Reshaping a nanobody against an antibiotic biosynthesis monooxygenase

Our starting design is a 116-residue nanobody that sits against a helical face of its target, an antibiotic biosynthesis monooxygenase from Actinomycetes, and reaches over to a neighbouring strand. Every structure and every verdict on binding here comes from computation, not experiment.

The target sequence is: MDSYVLVVADVSCDPKDVDAFGRVMREFAAACREEPGCLSYEIFRSEDVPERFVFLEKYVDSAAFAAHRACDHYRDIGLARLLPLITAHDVRMYDRPREVPPE

The starting nanobody is: QVQLQESGGGLVQAGGSLRLSCAASGNVVEFIFNGWYRQAPGKEREFVAGIRVSSPFYADSVKGRFTISRDNAKNTVYLQMNSLKPEDTAVYYCAAVDGADGPDYWGQGTQVTVSS

Predicted structure:
């Protein structure tokens, strides 16, 4: 269970759109969690910048992440409904990250 | 690293047609998604049309009137807009998503004005 794909998506919307973004974002997350290859999908909101969010996503492998992007909800919610609300988007992906042991 | 430039906007009468182009330049890679979005004054930016791999999809408000296509040899995406209505008046933006680890790319926008 040490092998997975970690996705960290740093996403912002226009301040006026935070409520709409939250509604669409929750719908998207619920669909993503139903994917067989999605291990977790967690959303965090910045305390200092209310329109800034971080998505922490884990997929069993790179094929599972490819399947995620091929899903109908990725097209219909992600590309069609979330992306138009996004003003800044920085996505980093890590294949097989390793935990650094404590000393 | 990738730049998107829209062209083809302008003023047109209701019922008329326009074709928008979105040319990609720079260190262009294969995109997983190309799309068109629009924003009318005082409204949210909204999805218009997209193409994922080779599969086009459309907002309900433009189905049957607009057609998206991609010419990979020219690194250009087109939006053919037919039967234009005044409610299609907006700034149209093209966008692309690089599937590896890249950020989203946006064009600067092109104005489309449809007069009655």
């Amino acid at each position: 269970m040490d092998s997975y794909v970690l996705v960290v998506a740093d996403v912002s919307c226009d301040p006026k759109d935070v409520d709409a973004f939250g509604r669409v974002m929750r719908e998207f997350a619920a669909a993503c969690r139903e994917e067989p290859g999605c291990l977790s999908y967690e959303i965090f909101r910045s305390e200092d910048v209310p329109e800034r969010f971080v998505f922490l996503e884990k997929y069993v492998d790179s094929a599972a992440f490819a399947a995620h992007r091929a899903c109908d909800h990725y097209r219909d919610i992600g590309l069609a409904r979330l992306l138009p609300l996004i003003t800044a988007h920085d996505v980093r992906m890590y294949d097989r990250p390793r935990e650094v042991p404590p000393e | 690293q990738v730049q998107l430039q829209e062209s083809g906007g302008g003023l047109v009468q209701a019922g008329g047609s326009l074709r928008l182009s979105c040319a990609a330049s720079g260190n262009v890679v294969e995109f997983i998604f190309n799309g068109w979005y629009r924003q009318a004054p005082g409204k949210e930016r909204e999805f218009v049309a997209g193409i994922r791999v080779s599969s086009p999809f459309y907002a309900d408000s433009v189905k049957g009137r607009f057609t998206i296509s991609r010419d990979n040899a020219k690194n250009t995406v087109y939006l053919q807009m037919n039967s234009l209505k005044p409610e299609d008046t907006a700034v149209y933006y093209c966008a692309a998503v690089d599937g590896a680890d890249g950020p989203d790319y946006w064009g600067q926008g092109t104005q489309v004005t449809v007069s009655s």

Residues are numbered sequentially along each chain, without an antibody scheme. From the nanobody's framework, Tyr37, Arg45, Phe47 and Trp106 cover the target's Ala80, Leu83 and Pro84, and Tyr37 hydrogen-bonds to the backbone of its Leu79. In CDR1, Ile32 rests on the target's Arg69 and Phe33 on its Leu79. In CDR2, Arg52 and Phe57 both meet the target's Arg75. In CDR3, Gly99 and Asp104 hydrogen-bond to the target's Arg69 and His89, respectively.

Each step mutates the nanobody and compares the result with the working design, the best one so far.

We begin in CDR2 with Phe57Asp, which is predicted to impair binding severely. The ring lay against the target's Arg75, and with aspartate there, no reliable pose emerges. A negative charge beside arginine sounds attractive, but the broad surface of the ring apparently matters more.

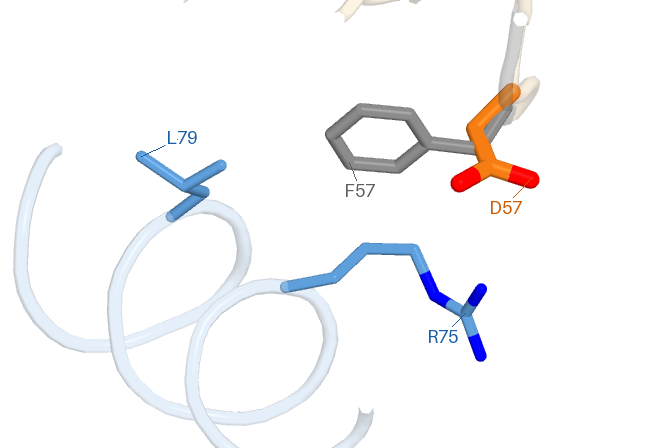
Phe57Asp beside the target's Arg75 and Leu79, with the old side chain in gray, the new one in orange and target residues in blue. In every panel, a dashed line is a polar contact in that particular model; the text counts only contacts that most of the models share.

With Val53Leu + Asp104Ile, predicted affinity rises. In CDR2, valine had no stable contact, while the longer leucine reaches the target's Ala70. In CDR3, isoleucine gives up aspartate's hydrogen bond to the target's His89 but bonds to it through the backbone, and nestles against Leu83, Ile86 and His89. Although the nanobody's Trp106 leaves Leu83, the added nonpolar contact plausibly explains the gain. We cannot divide the credit, and both mutations enter the working design.

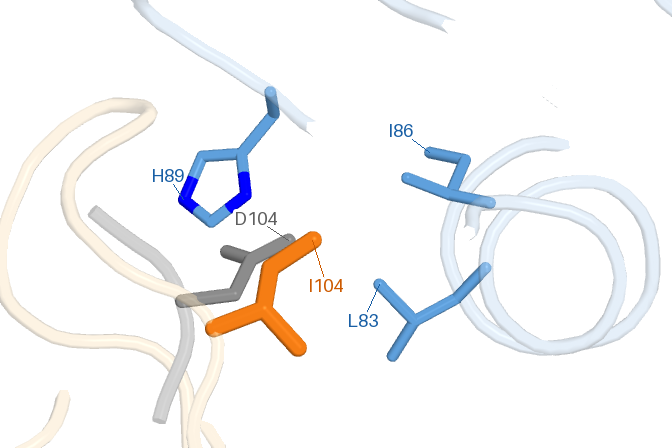
Asp104Ile with the target's Leu83, Ile86 and His89.

Next comes Phe33Leu + Arg52Thr, and the modelled interaction gets much weaker. Leucine in CDR1 keeps the target's Leu79 but loses Leu83. Arg52 hydrogen-bonded to the backbone of the target's Arg69, Ala70 and Cys71, whereas threonine only grazes Arg75 and Leu79. Both replacements are smaller, so they may leave the interface underfilled.

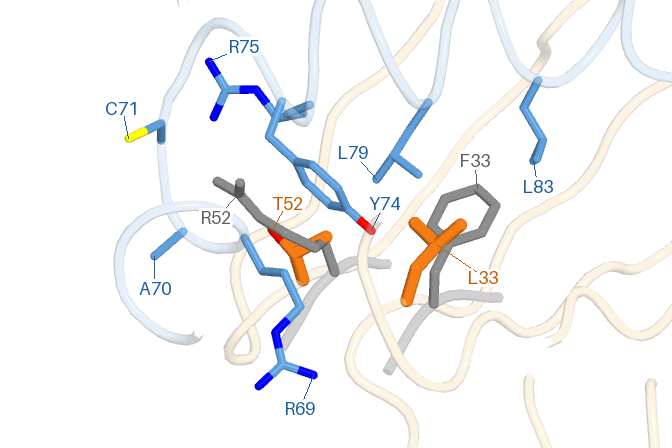
Arg52Thr and Phe33Leu with target residues including Arg69, Arg75, Leu79 and Leu83.

Phe57Leu + Gly99Val + Asp101Asn is predicted to be strongly deleterious. Leucine loses the ring's hold on the target's Arg75 and only brushes Leu79. In CDR3, Val99 loses glycine's light touch on the target's Arg69, and Asn101 meets its Asp90 instead of skimming Val91. The whole pose shifts, costing the nanobody's Arg52 its hydrogen bonds to the Arg69 and Ala70 backbone. No single mutation can be blamed.

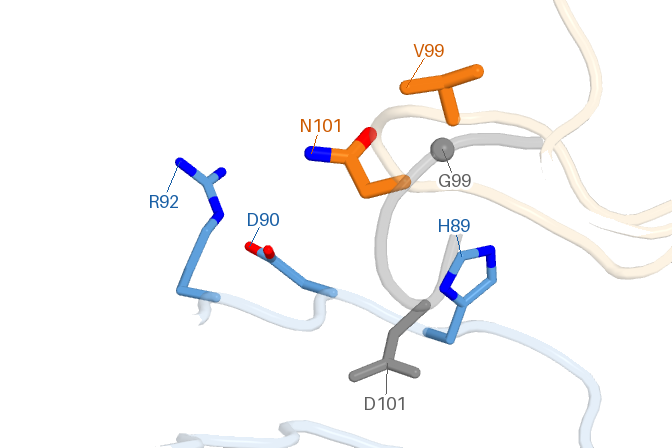
Asp101Asn and Gly99Val near the target's His89, Asp90 and Arg92, with the old binder laid onto the new pose.

Now take Arg52Leu, which is predicted to improve binding. Arginine made backbone hydrogen bonds, but it also held a positive charge near the target's Arg75. Leucine gives up those bonds and settles against Tyr74, Arg75 and Leu79, while the nanobody's Trp106 regains the target's Leu83. Removing the charge while still filling the site, as threonine seemingly could not, is the likely advantage. We carry Leu52 forward.

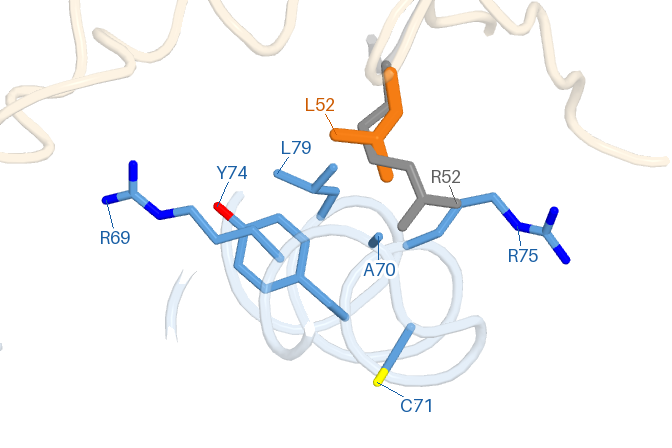
Arg52Leu with the target's Arg69, Ala70, Cys71, Tyr74, Arg75 and Leu79.

Asp101Thr, in CDR3, leaves predicted affinity essentially unchanged. Threonine sits more firmly on the target's Val91 and Met93, which aspartate only skimmed. That extra contact brings no clear return, so the working design keeps Asp101.

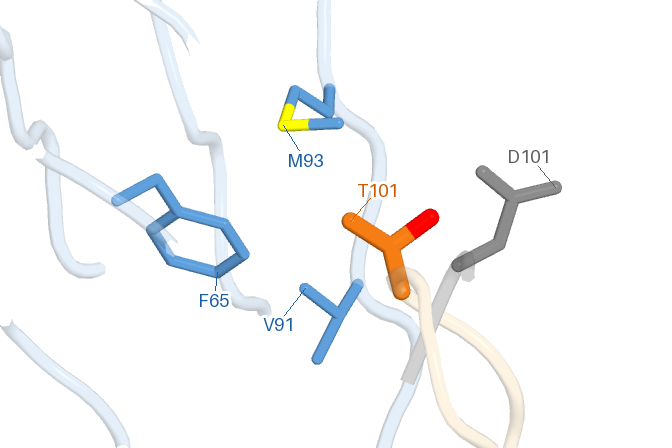
Asp101Thr with the target's Phe65, Val91 and Met93.

For Phe33Asp + Leu52Tyr + Phe57Glu, predicted affinity falls sharply. All the original side chains touched the target's Leu79, and the variant finds no dependable pose. Burying acids against a leucine is probably costly, and we learn little about Tyr52 itself.

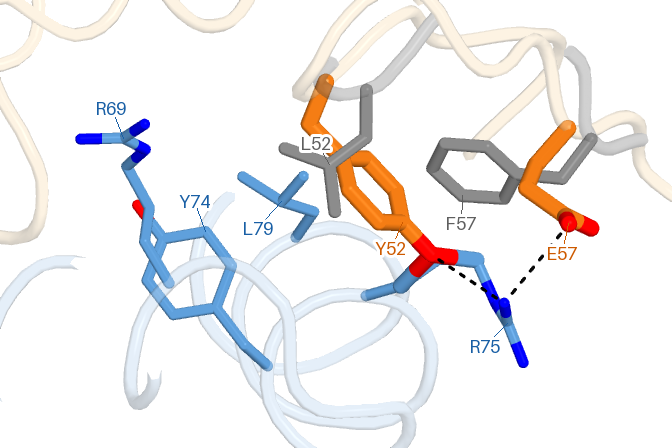
Leu52Tyr and Phe57Glu with the target's Arg69, Tyr74, Arg75 and Leu79.

Leu53Val + Val97Pro + Asp98Tyr makes the modelled interaction far weaker. Returning to valine gives up the target's Ala70. In CDR3, the faint contacts of Val97 with the target's Tyr74 and Leu79, and of Asp98 with its Arg69, disappear. The nanobody's Ile32 also comes off Arg69. Proline restricts the backbone and may distort the loop, though its effect is not isolated.

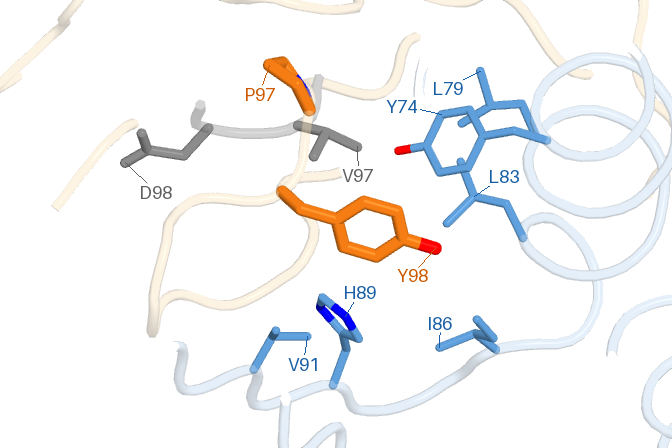
Asp98Tyr and Val97Pro with target residues including Tyr74, Leu79 and His89, the old binder laid onto the new pose.

Back in CDR1, Phe33Tyr is predicted to be neutral. Either ring rests on the target's Leu79, so the hydroxyl seems tolerated without adding anything. Phenylalanine stays.

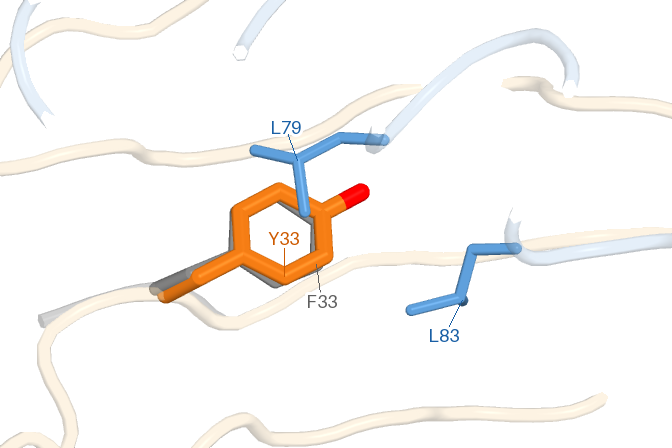
Phe33Tyr with the target's Leu79 and Leu83.

With Val97Ile, the modelled interaction stays about as strong. Isoleucine is a carbon larger, yet like valine it only brushes the target's Tyr74 and Leu79. The working design is unchanged.

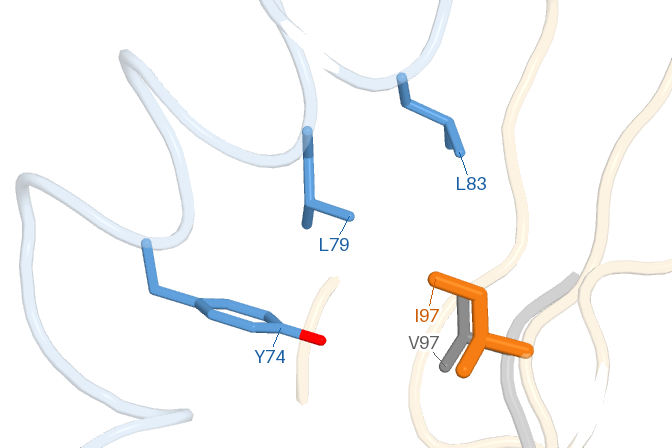
Val97Ile with the target's Tyr74, Leu79 and Leu83.

Phe57Leu + Ile104Leu is predicted to impair binding greatly. Leu57 keeps the target's Arg75 but loses Leu79, and as the pose shifts, the nanobody's Leu52 slips off both. Leu104 retains contact with the target's Leu83 and His89, including a backbone hydrogen bond, and adds Ile86. The lost contacts cluster in CDR2, which casts suspicion on removing the ring.

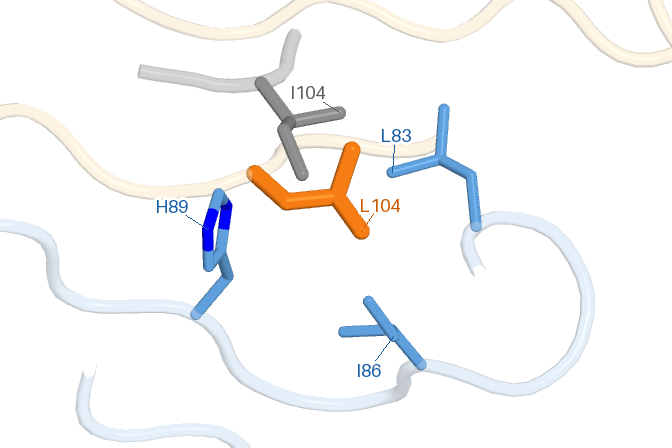
Ile104Leu with the target's Leu83, Ile86 and His89.

Leu53Thr + Pro103Glu + Ile104Leu produces no appreciable change in predicted affinity. Threonine lets go of the target's Ala70. In CDR3, proline just touched the target's His89, and glutamate now lies near its like-charged Asp90. Leu104 stays on Leu83 and His89 without the backbone hydrogen bond. These look like losses, so the contacts do not explain the tie. We adopt none of them.

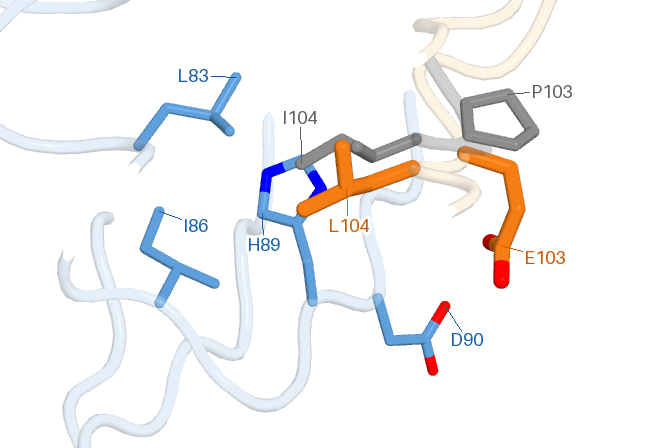
Ile104Leu and Pro103Glu with the target's Leu83, Ile86, His89 and Asp90.

Ile104Leu on its own is predicted to be deleterious. Leucine covers the target's Leu83, Ile86 and His89, but the backbone hydrogen bond to His89 is missing. Isoleucine branches closer to the backbone and may suit an extended chain beside this strand. Any such preference depends on context, since the previous variant also lacked the bond and held level. Ile104 remains.

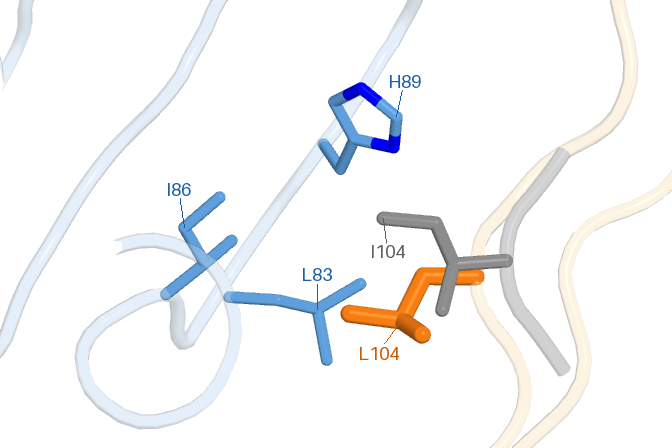
Ile104Leu as a single mutation, with the target's Leu83, Ile86 and His89.

With Phe33Tyr + Val97Ile + Gly102Leu, the modelled interaction gets stronger. Tyr33 stays on the target's Leu79, and Ile97 lightly touches its Arg69, Tyr74 and Leu79. In CDR3, Gly102 merely grazed the target's His89, whereas leucine reaches a hydrophobic patch formed by Phe65, Val91 and Met93. The other two mutations were each predicted to be neutral alone, so Leu102 is the likely source, although it is never tested by itself. All three join the working design.

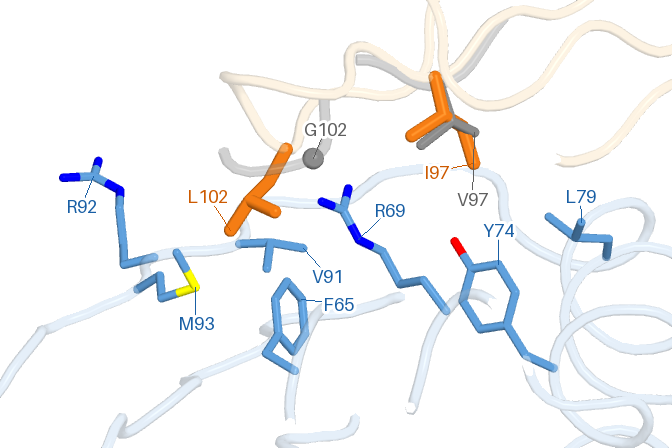
Gly102Leu and Val97Ile with target residues including Phe65, Tyr74, Val91 and Met93.

Predicted affinity falls with Tyr33Phe + Ile97Thr. The ring still meets the target's Leu79, but threonine loses isoleucine's light contacts. The nanobody's Leu102 also leaves the target's Phe65, and its Asp101 moves against that residue, near the target's like-charged Glu57. Since the two rings were interchangeable earlier, I would infer that a nonpolar residue at 97 helps position CDR3. We keep Tyr33 and Ile97.

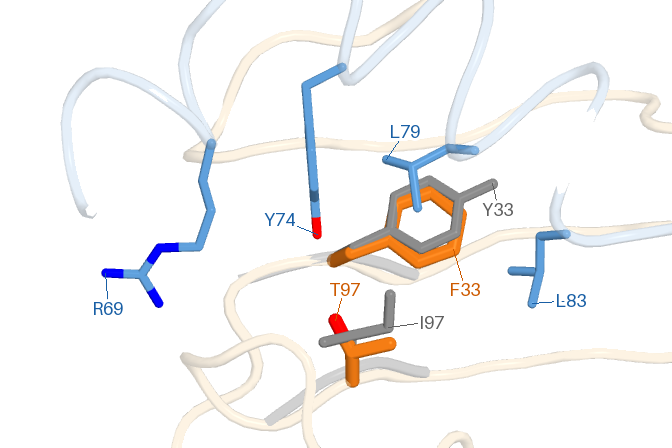
Tyr33Phe and Ile97Thr with the target's Arg69, Tyr74, Leu79 and Leu83.

Phe57Tyr is predicted to impair binding. Tyrosine keeps the target's Arg75 but no longer lies against Leu79. The hydroxyl that position 33 accepts may here push the ring off its best placement, so Phe57 stays.

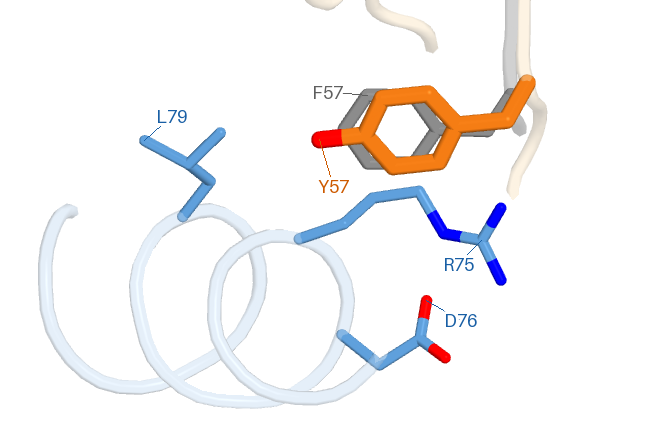
Phe57Tyr with the target's Arg75, Asp76 and Leu79.

Leu52Gly + Ile104Glu brings a steep fall in predicted affinity. Glycine vacates the site formed by the target's Tyr74, Arg75 and Leu79. Glutamate still touches its Leu83 and hydrogen-bonds to His89, but brings a charge to a largely nonpolar spot. Elsewhere, the nanobody's Leu53 loses the target's Ala70, Gly99 loses its bond to Arg69, and Glu44 loses a salt bridge with Lys16. Either mutation could contribute, and neither is kept.

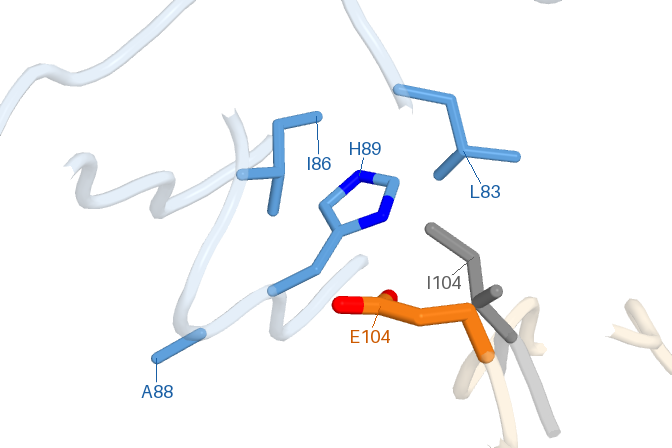
Ile104Glu with the target's Leu83, Ile86, Ala88 and His89.

The best design overall therefore carries Phe33Tyr + Arg52Leu + Val53Leu + Val97Ile + Gly102Leu + Asp104Ile. It is predicted to bind far better than the start, with a confidently modelled interface.

Its sequence is: QVQLQESGGGLVQAGGSLRLSCAASGNVVEFIYNGWYRQAPGKEREFVAGILLSSPFYADSVKGRFTISRDNAKNTVYLQMNSLKPEDTAVYYCAAIDGADLPIYWGQGTQVTVSS

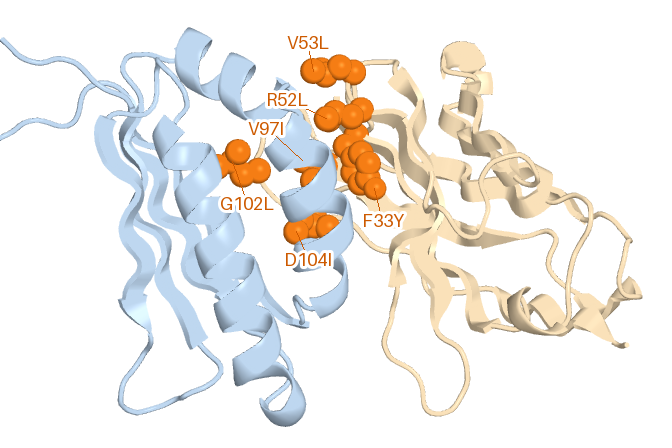
The final complex, with the target in pale blue, the binder in pale orange and side chains that differ from the start as orange spheres.

So what does this target want? The predictions favor nonpolar coverage of the helical surface around its Leu79. That means an aromatic ring at nanobody position 33, leucine at 52 and phenylalanine at 57, where even tyrosine falls short. Leu53 adds contact with the target's Ala70, though it seems less essential. The framework's Tyr37, Arg45, Phe47 and Trp106 cover the adjoining surface, but were never varied.

Along CDR3, the predictions favor isoleucine at 104 against the target's Leu83 and His89, and leucine at 102 on its Phe65, Val91 and Met93, with valine or isoleucine at 97 in support. They argue against a positive charge at 52 beside the target's Arg75 and against an acid at 57. More tentatively, because the evidence comes from combined mutations, they also advise avoiding acids at 33 and 104, very small residues at 52 and proline at 97.